The binder covers a largely nonpolar patch on CheW, a chemotaxis protein from Cyanobacteriota. Strands contribute valine, isoleucine and tryptophan side chains to this surface, and a neighboring loop adds more hydrophobic residues, several prolines and a histidine.

Target sequence: MSENLSIPDAQVSSTPPQDSALVPLSERSEQFLRLSLANMEVLLPVRQLTEVLNIPLGQIVPIPHMPAWVMGVYNWRGEILWMVDLGHLCGLTPWYQQSTYGSAHSSAVLQVRQPEVRSSPSKSKIVGLVVRHIGEIENCNPNKIQALPPGSTPPELAPLLRGYWWQPEGDMLAVLDGEALIRAMPS

Starting design, a 68-residue minibinder: SERLYEMLKNNPGFLAEVVDFWAEQRVEEGEDGVVTDEVLFDYFVEEFDFTEEQARELIRIYREYRNQ

In silico complex, binder last:
């Protein structure tokens, strides 16, 4: 019995699958999506991202009298999705001052659960984040994310920042806080 | 545009987000925080270039939504 189902017995101590439950906390990793903004690259947790979109130019409907980093809305799967210029929100060059790559806006859909309120179940808030380029998934040990602000960090970035992660190759990536991003949205 | 009008008309929750967001921006810019029907009417007509009939319909939808 234990030899066929013995993976738990013989293997329980020796050949675990590569999942986080079987790895010491000092070696645990979390997946982040690398997003290129105007002149910097940032990370967002994959667990807070539901989809990547390429939105044809002109499909984002502008809304009058919104903050300049609000690009407008997009009809996503029958729902209205607010689309924001993530680089501009972080204090970088606005999208309308940049060269357009290709025929579409590269975008990531952020979804964050709202804290449970007394009489209601938790709700999720969603927003579309327009970026210059959708990059690769990075594996990062969350314990290595440091709260060390560089002197050149835009003031707009600071309240959105979870911290910084230094890659083995020497790149430093700003790690954004999806909950902070959602709190920055009007709602 | 007609596309935006239809989106607002058919999605009361979205309409409310647009109005409430704008109202918050008004307060932050030092404006009066009271959003009367006259203020909303001017907002929809002047800024969205909606017809007077469209503006009145959106105001009705917004007020009904807020009464829930």
């Amino acid at each position: 019995m234990s030899e066929n189902l013995s993976i738990p017995d013989a293997q329980v101590s020796s050949t675990p699958p590569q999942d986080s439950a079987l790895v010491p906390l000092s070696e645990r990793s979390e997946q982040f999506l690398r997003l290129s903004l105007a002149n910097m690259e940032v990370l967002l947790p994959v667990r807070q991202l539901t989809e990547v979109l390429n939105i044809p130019l002109g499909q984002i409907v502008p809304i009058p009298h919104m903050p300049a980093w609000v690009m407008g809305v997009y009809n996503w799967r029958g729902e209205i999705l607010w689309m924001v210029d993530l680089g501009h929100l972080c204090g970088l060059t606005p999208w309308y001052q940049q060269s357009t790559y290709g025929s579409a806006h590269s975008s990531a859909v952020l979804q964050v659960r709202q804290p449970e309120v007394r009489s209601s179940p938790s709700k999720s808030k969603i927003v579309g984040l327009v970026v210059r380029h959708i990059g690769e998934i990075e594996n990062c040990n969350p314990n290595k994310i440091q709260a060390l602000p560089p002197g050149s960090t835009p003031p707009e970035l600071a309240p959105l920042l979870r911290g910084y992660w230094w890659q083995p190759e020497g790149d430093m990536l700003a790690v954004l806080d999806g909950e902070a991003l959602i709190r920055a949205m009007p709602s | 545009s007609e596309r935006l009008y239809e989106m607002l008309k058919n999605n009361p929750g979205f309409l409310a987000e647009v109005v409430d967001f704008w109202a918050e921006q008004r307060v932050e810019e030092g404006e009066d925080g009271v959003v009367t029907d006259e203020v909303l009417f001017d907002y929809f007509v002047e800024e969205f270039d909606f017809t007077e009939e469209q503006a009145r319909e959106l105001i009705r939808i917004y007020r009904e939504y807020r009464n829930q």

The binder's first helix lies against CheW's Val61, Ile63 and Ile80. Its second helix runs from the target's strand residues Val73, Ile80 and Trp82 toward Met66, Pro67 and Pro186, and its third meets the target loop from Ile63 to His65. All structures and binding effects here come from computation rather than experiment. Each mutant is compared with its parent, the best design so far, and replaces it only if predicted affinity improves.

## Mutant 1: V18T

V18T, in helix 2, decreases predicted affinity. The parent's Val18 rests against CheW's Ile63 and Trp82, whereas threonine only grazes those residues and Met66. The side chains are similar in size, so the likely cost is putting a hydroxyl in place of a methyl group in nonpolar surroundings. Valine stays.

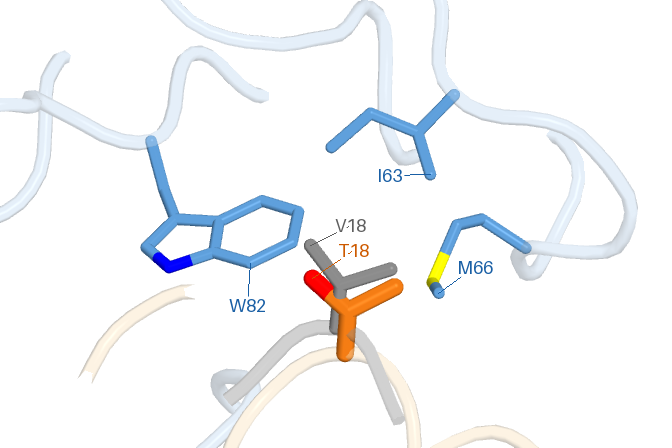
V18T beside CheW's Ile63, Met66 and Trp82, with the old side chain in gray, the new one in orange and target residues in blue. In every panel, a dashed line is a polar contact in that particular model; the description keeps to bonds found in a majority of the models.

## Mutant 2: F48Y

F48Y, in helix 3, is predicted to be harmless. Phenylalanine touches the target's Ile63 and Pro64, while tyrosine keeps only Pro64. Elsewhere, binder Arg3 gains a hydrogen bond to the backbone of CheW's Gln59, binder Met7 reaches target Val73, and binder Gln25 leaves target Pro67. These shifts may offset one another, and the parent is retained.

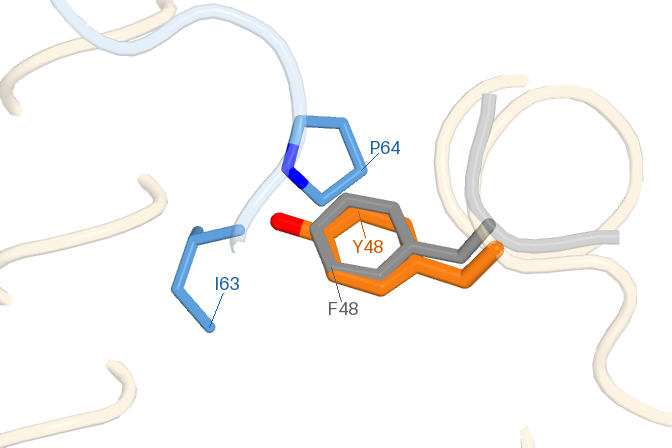
F48Y with CheW's Ile63 and Pro64.

## Mutant 3: F14Y

With F14Y, predicted affinity decreases sharply. The binder's Phe14, in helix 2, sits against Val73, Ile80 and Trp82 on the target's strands, and the mutant cannot be placed reliably on CheW. This hydrophobic site plausibly offers neither room nor a hydrogen-bond partner for the added hydroxyl.

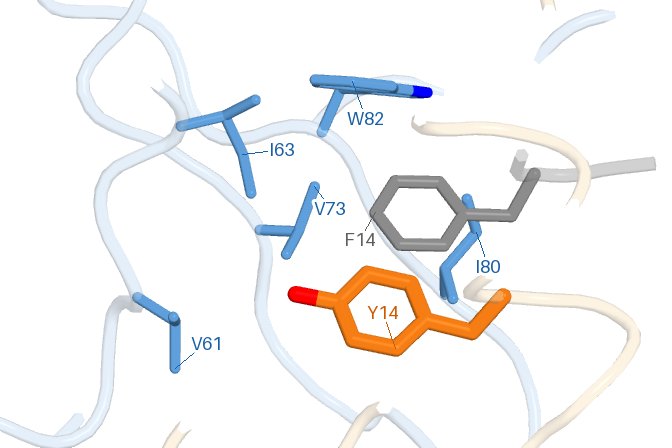
F14Y among CheW's Val61, Ile63, Val73, Ile80 and Trp82.

## Mutant 4: M7L

The helix 1 mutation M7L is predicted to be harmful. Both methionine and leucine touch the target's Ile80, so the contacts do not explain the loss. Perhaps the flexible, unbranched methionine follows this surface more closely.

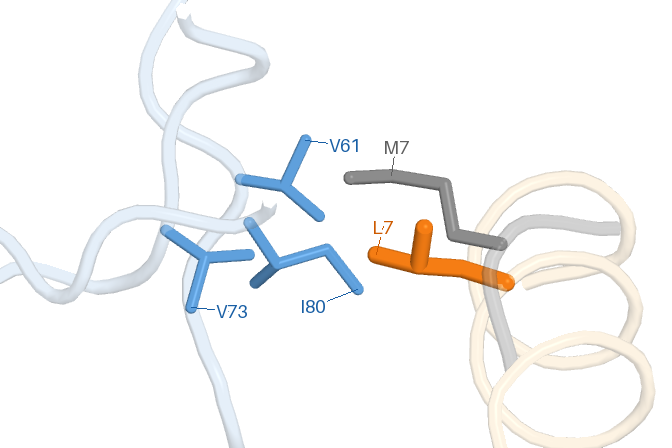
M7L near CheW's Val61, Val73 and Ile80.

## Mutant 5: F14V and E47L

Together, F14V and E47L decrease predicted affinity. The smaller Val14 keeps CheW's Ile80 and Trp82 but no longer reaches Val73. In helix 3, Leu47 lies against target His65, as glutamate does in the parent.

Binder Leu4 shifts from target Ile63 to Pro64, and binder Trp22 and Gln25 lose CheW's His65 and Pro67, respectively. New contacts from binder Arg3 to the target's Gly58 backbone and from binder Met7 to target Val73 apparently do not compensate. This mutant alone cannot show which mutation is responsible.

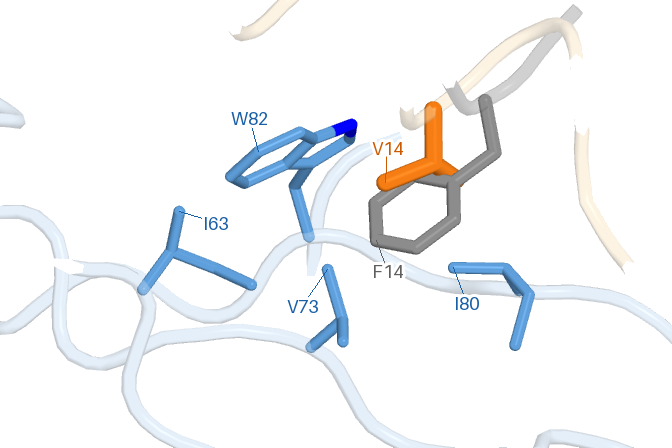
F14V with CheW's Ile63, Val73, Ile80 and Trp82.

## Mutant 6: M7I and E47N

Pairing M7I with E47N is predicted to be harmful. Ile7 keeps the contact with CheW's Ile80 and adds Val61, Asn47 still touches target His65, and binder Gln25 loses target Pro67. These changes offer no clear cause, but they show that an added contact does not guarantee a better design.

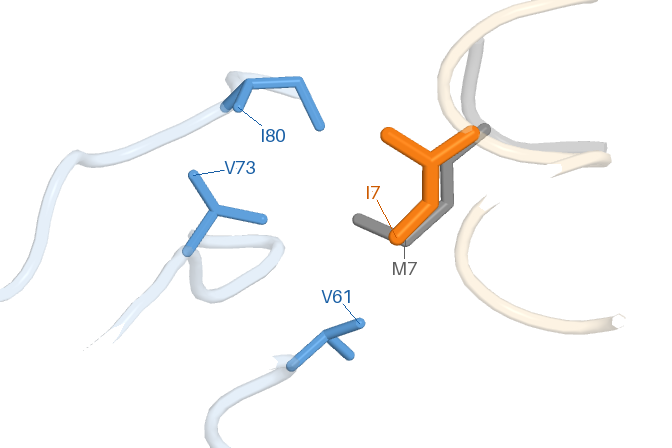
M7I beside CheW's Val61, Val73 and Ile80.

## Mutant 7: F14A and F21E

Predicted affinity decreases with F14A and F21E, which remove two aromatic rings from helix 2. Ala14 retains the target's Ile80 but loses Val73 and Trp82, while Glu21 retains the target's Met66 and Pro186 but loses Pro67. Binder Gln25 also leaves that proline, and binder Met7 spreads onto CheW's Val73, Tyr74 and Asn75. Thinner packing on the strands, a charge among nonpolar residues, or both could be responsible.

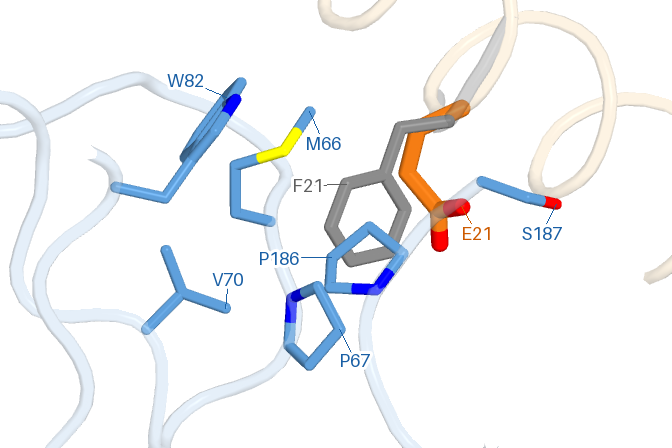
F21E with CheW's Met66, Pro67, Val70, Trp82, Pro186 and Ser187.

## Mutant 8: F14W

F14W is predicted to be very harmful. Where phenylalanine fits against CheW's Val73, Ile80 and Trp82, tryptophan leaves the binder without a dependable modelled position. Both larger aromatics fare badly here, which suggests a site with little room to spare.

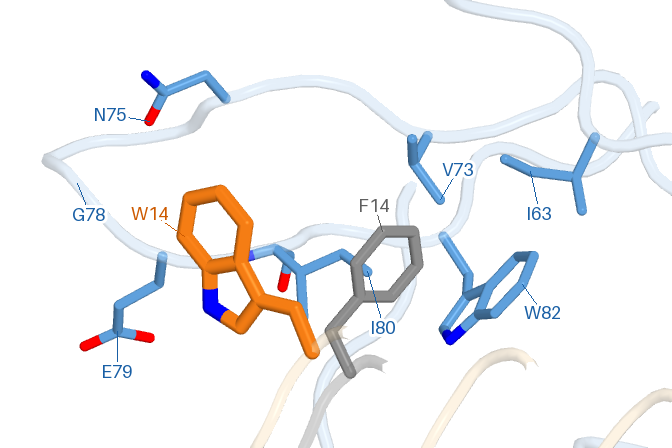
F14W amid target residues including Ile63, Val73, Asn75, Ile80 and Trp82.

## Mutant 9: V18I

V18I decreases predicted affinity. Isoleucine keeps valine's contacts with target Ile63 and Trp82 and adds Met66, and binder Met7 gains target Val73. However, binder Phe48 comes off CheW's Ile63 and binder Gln25 off its Pro67, so the extra bulk may displace neighbors. Taken with V18T, this suggests a position suited to a small, nonpolar side chain.

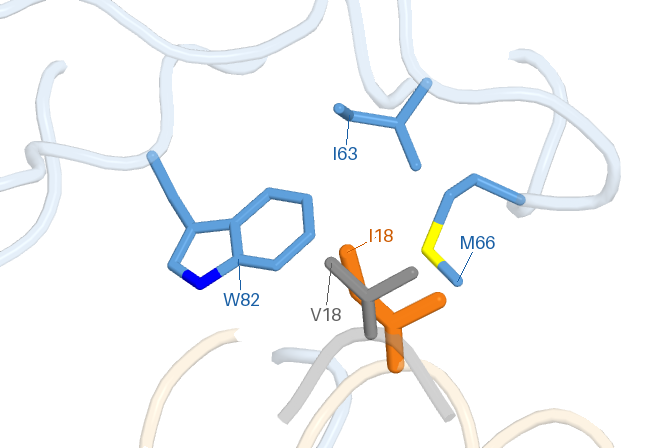
V18I against CheW's Ile63, Met66 and Trp82.

## Mutant 10: E17R

Reversing a charge in helix 2 with E17R is predicted to be harmful. The parent's Glu17 hydrogen-bonds to CheW's Trp82. Arginine instead leans on that ring and bonds to the backbone of target Pro186, bringing its positive charge near target Lys125. The lost bond and the repulsion are both plausible costs.

Packing changes too: binder Leu4, Val18 and Gln25 lose CheW's Ile63, Trp82 and Pro67, respectively, while binder Met7 and Phe14 gain its Val73 and Ile63.

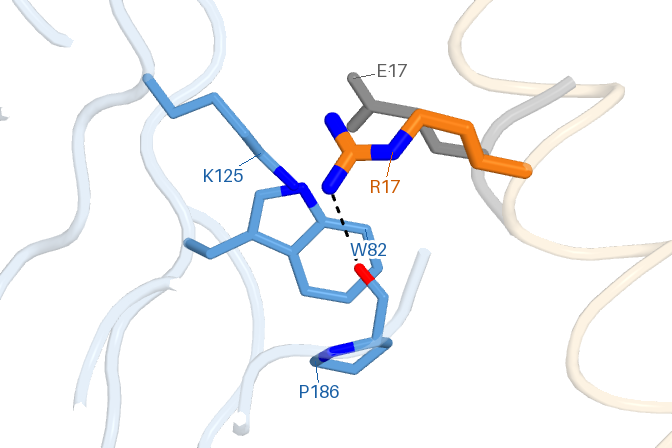
E17R with CheW's Trp82, Lys125 and Pro186.

## Mutant 11: F48W

Predicted affinity decreases with F48W. The parent's Phe48 covers target Ile63 and Pro64, but the mutant's placement is too uncertain to assign contacts. Since tyrosine is tolerated, the larger double ring may be more than this spot can accommodate.

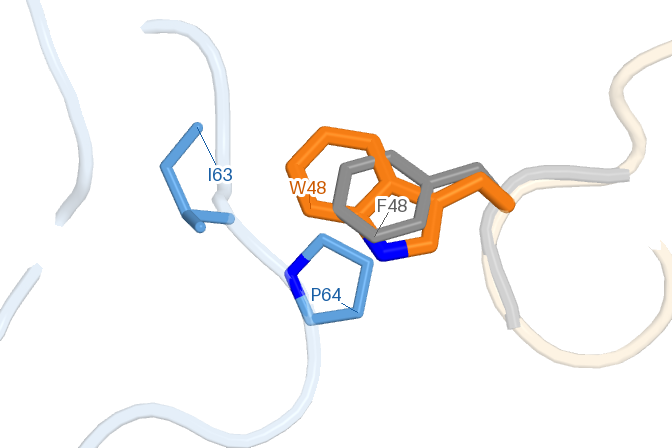
F48W beside CheW's Ile63 and Pro64.

## Mutant 12: R3S and M7V

Combining R3S and M7V greatly decreases predicted affinity. In the parent, Arg3 lies on CheW's Val61 and Met7 on its Ile80; with both shortened, no trustworthy bound arrangement emerges. Helix 1 may need the reach of longer side chains, although the two effects cannot be separated.

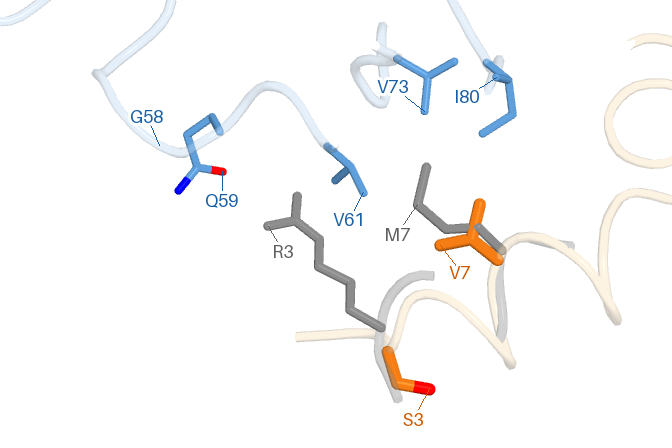
R3S and M7V, overlaid on the parent's pose, with CheW's Gly58, Gln59, Val61, Val73 and Ile80.

## Mutant 13: E24W

E24W leaves predicted affinity essentially unchanged. Glu24, in helix 2, only brushes the target's Pro186, and tryptophan finds no consistent contact. The position seems too peripheral for a large hydrophobic group to help, and the mutation is not kept.

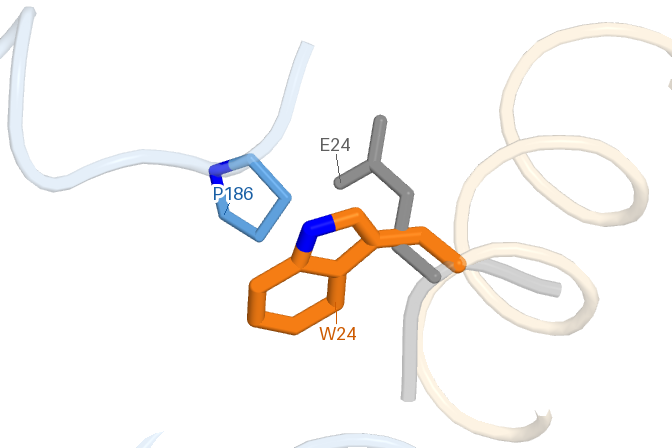
E24W and CheW's Pro186.

## Mutant 14: L4K

L4K, in helix 1, is predicted to be severely harmful. The parent's Leu4 rests on CheW's Ile63, and the lysine mutant has no reliable placement. Because binder Val18 and Phe48 also gather around that isoleucine, the likely problem is a charge forced into a hydrophobic cluster.

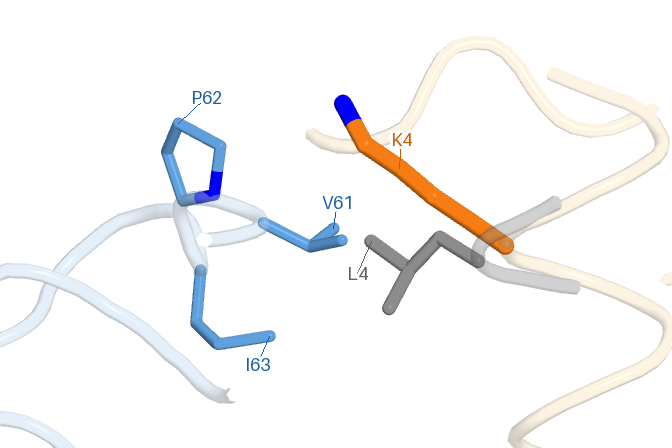
L4K, overlaid on the parent's pose, with CheW's Val61, Pro62 and Ile63.

## Mutant 15: E47L

On its own, E47L is predicted to be harmless. Leucine touches target His65 as glutamate does. Binder Met7 gains CheW's Val61 and Val73, while binder Trp22 and Gln25 lose its His65 and Pro67. This neutral result points to F14V as the probable source of harm in mutant 5. The starting design remains the parent.

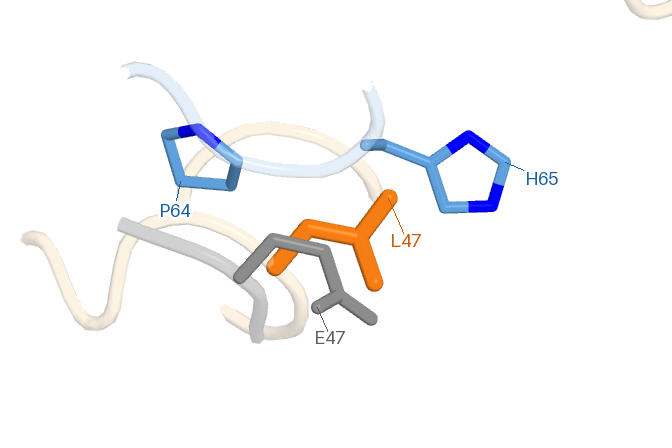
E47L next to CheW's Pro64 and His65.

## Mutant 16: E47D

E47D increases predicted affinity. Glutamate simply rests against CheW's His65, whereas aspartate hydrogen-bonds to it and touches Pro64. Binder Tyr43 also gains packing against that proline. Aspartate carries the same charge on a chain one carbon shorter, which appears to position the carboxylate better for the histidine. Leucine cannot form such a bond, and asparagine shows none in mutant 6. The E47D mutant becomes the parent.

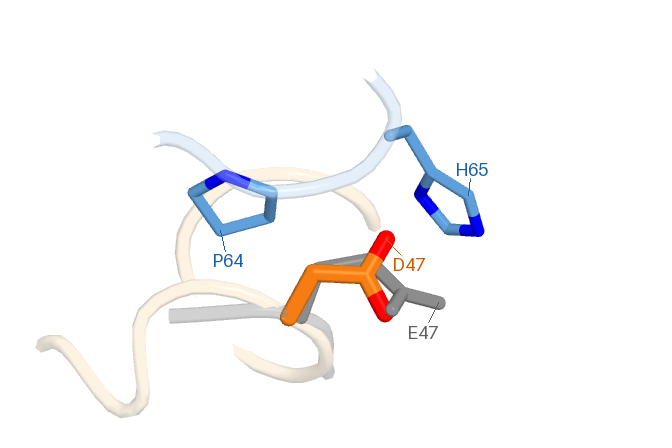
E47D next to CheW's Pro64 and His65.

## Mutant 17: F21I

Added to the new parent, F21I is predicted to be helpful. Isoleucine preserves the ring's contacts with target Met66, Pro67 and Pro186 and also reaches Trp82. Binder Gln25 and Tyr43 gain CheW's Met66 and His65, respectively, while binder Glu17 loses target Ser187. A compact, branched hydrophobe may fit this uneven surface better than a flat ring. F21I is carried forward with E47D.

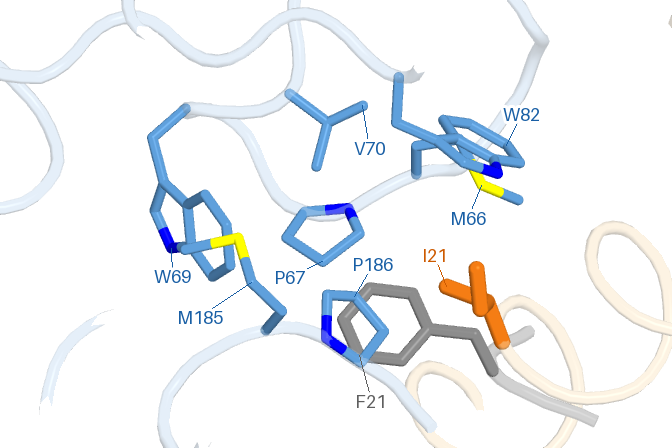
F21I among CheW's Met66, Pro67, Trp69, Val70, Trp82, Met185 and Pro186.

## Mutant 18: W22L and Q25N

With W22L and Q25N, both in helix 2, predicted affinity increases. Leu22 maintains tryptophan's contact with CheW's His65. Asn25 exchanges glutamine's packing on target Met66 and Pro67 for a hydrogen bond to the His65 backbone.

Elsewhere, binder Arg3 and Met7 pick up target Val61, and Met7 also meets target Val73. Binder Ile21 leaves CheW's Pro67, and binder Tyr43 loses both its packing and its backbone hydrogen bond at target Pro64. The smaller side chains may let helix 2 settle against the loop, but neither mutation is tested alone. Both are kept.

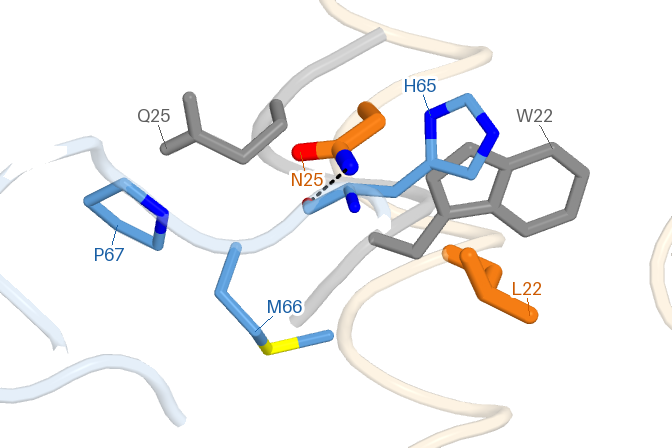
W22L and Q25N with CheW's His65, Met66 and Pro67.

## What CheW wants from a binder

The best design carries F21I, W22L, Q25N and E47D. Its predicted affinity is far higher than that of the starting design, and its interface is modelled with confidence.

Final sequence: SERLYEMLKNNPGFLAEVVDILAENRVEEGEDGVVTDEVLFDYFVEDFDFTEEQARELIRIYREYRNQ

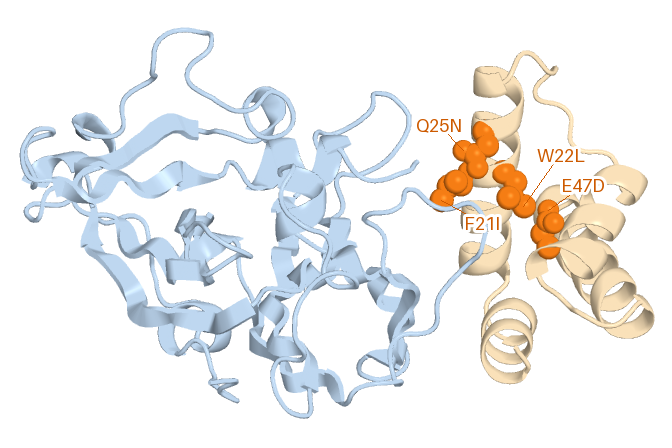
The final complex, with CheW in pale blue, the binder in pale orange and side chains that differ from the start as orange spheres.

The predictions favor a closely fitted hydrophobic center over CheW's Ile63, Val73, Ile80 and Trp82. On the binder, this means phenylalanine at 14, a small nonpolar valine at 18, leucine at 4 and a long, flexible methionine at 7. Isoleucine at binder position 21 extends the packing toward target Met66 and Pro186, and position 48 accepts phenylalanine or tyrosine against target Pro64.

Around that center, the predictions favor well-placed hydrogen bonds: binder Glu17 to target Trp82, and binder Asp47 to target His65. The binder's Leu22 and Asn25, supported only as a pair, engage the same histidine through packing and a backbone bond.

They argue against changing the size of the binder's Phe14, adding polarity or bulk at 18, placing a positive charge at 4 or 17, using tryptophan at 48, or shortening 3 and 7 together. Extra bulk at the peripheral position 24 brings no predicted benefit. Every retained mutation makes a side chain smaller, which suggests that fit matters more than size along this CheW loop.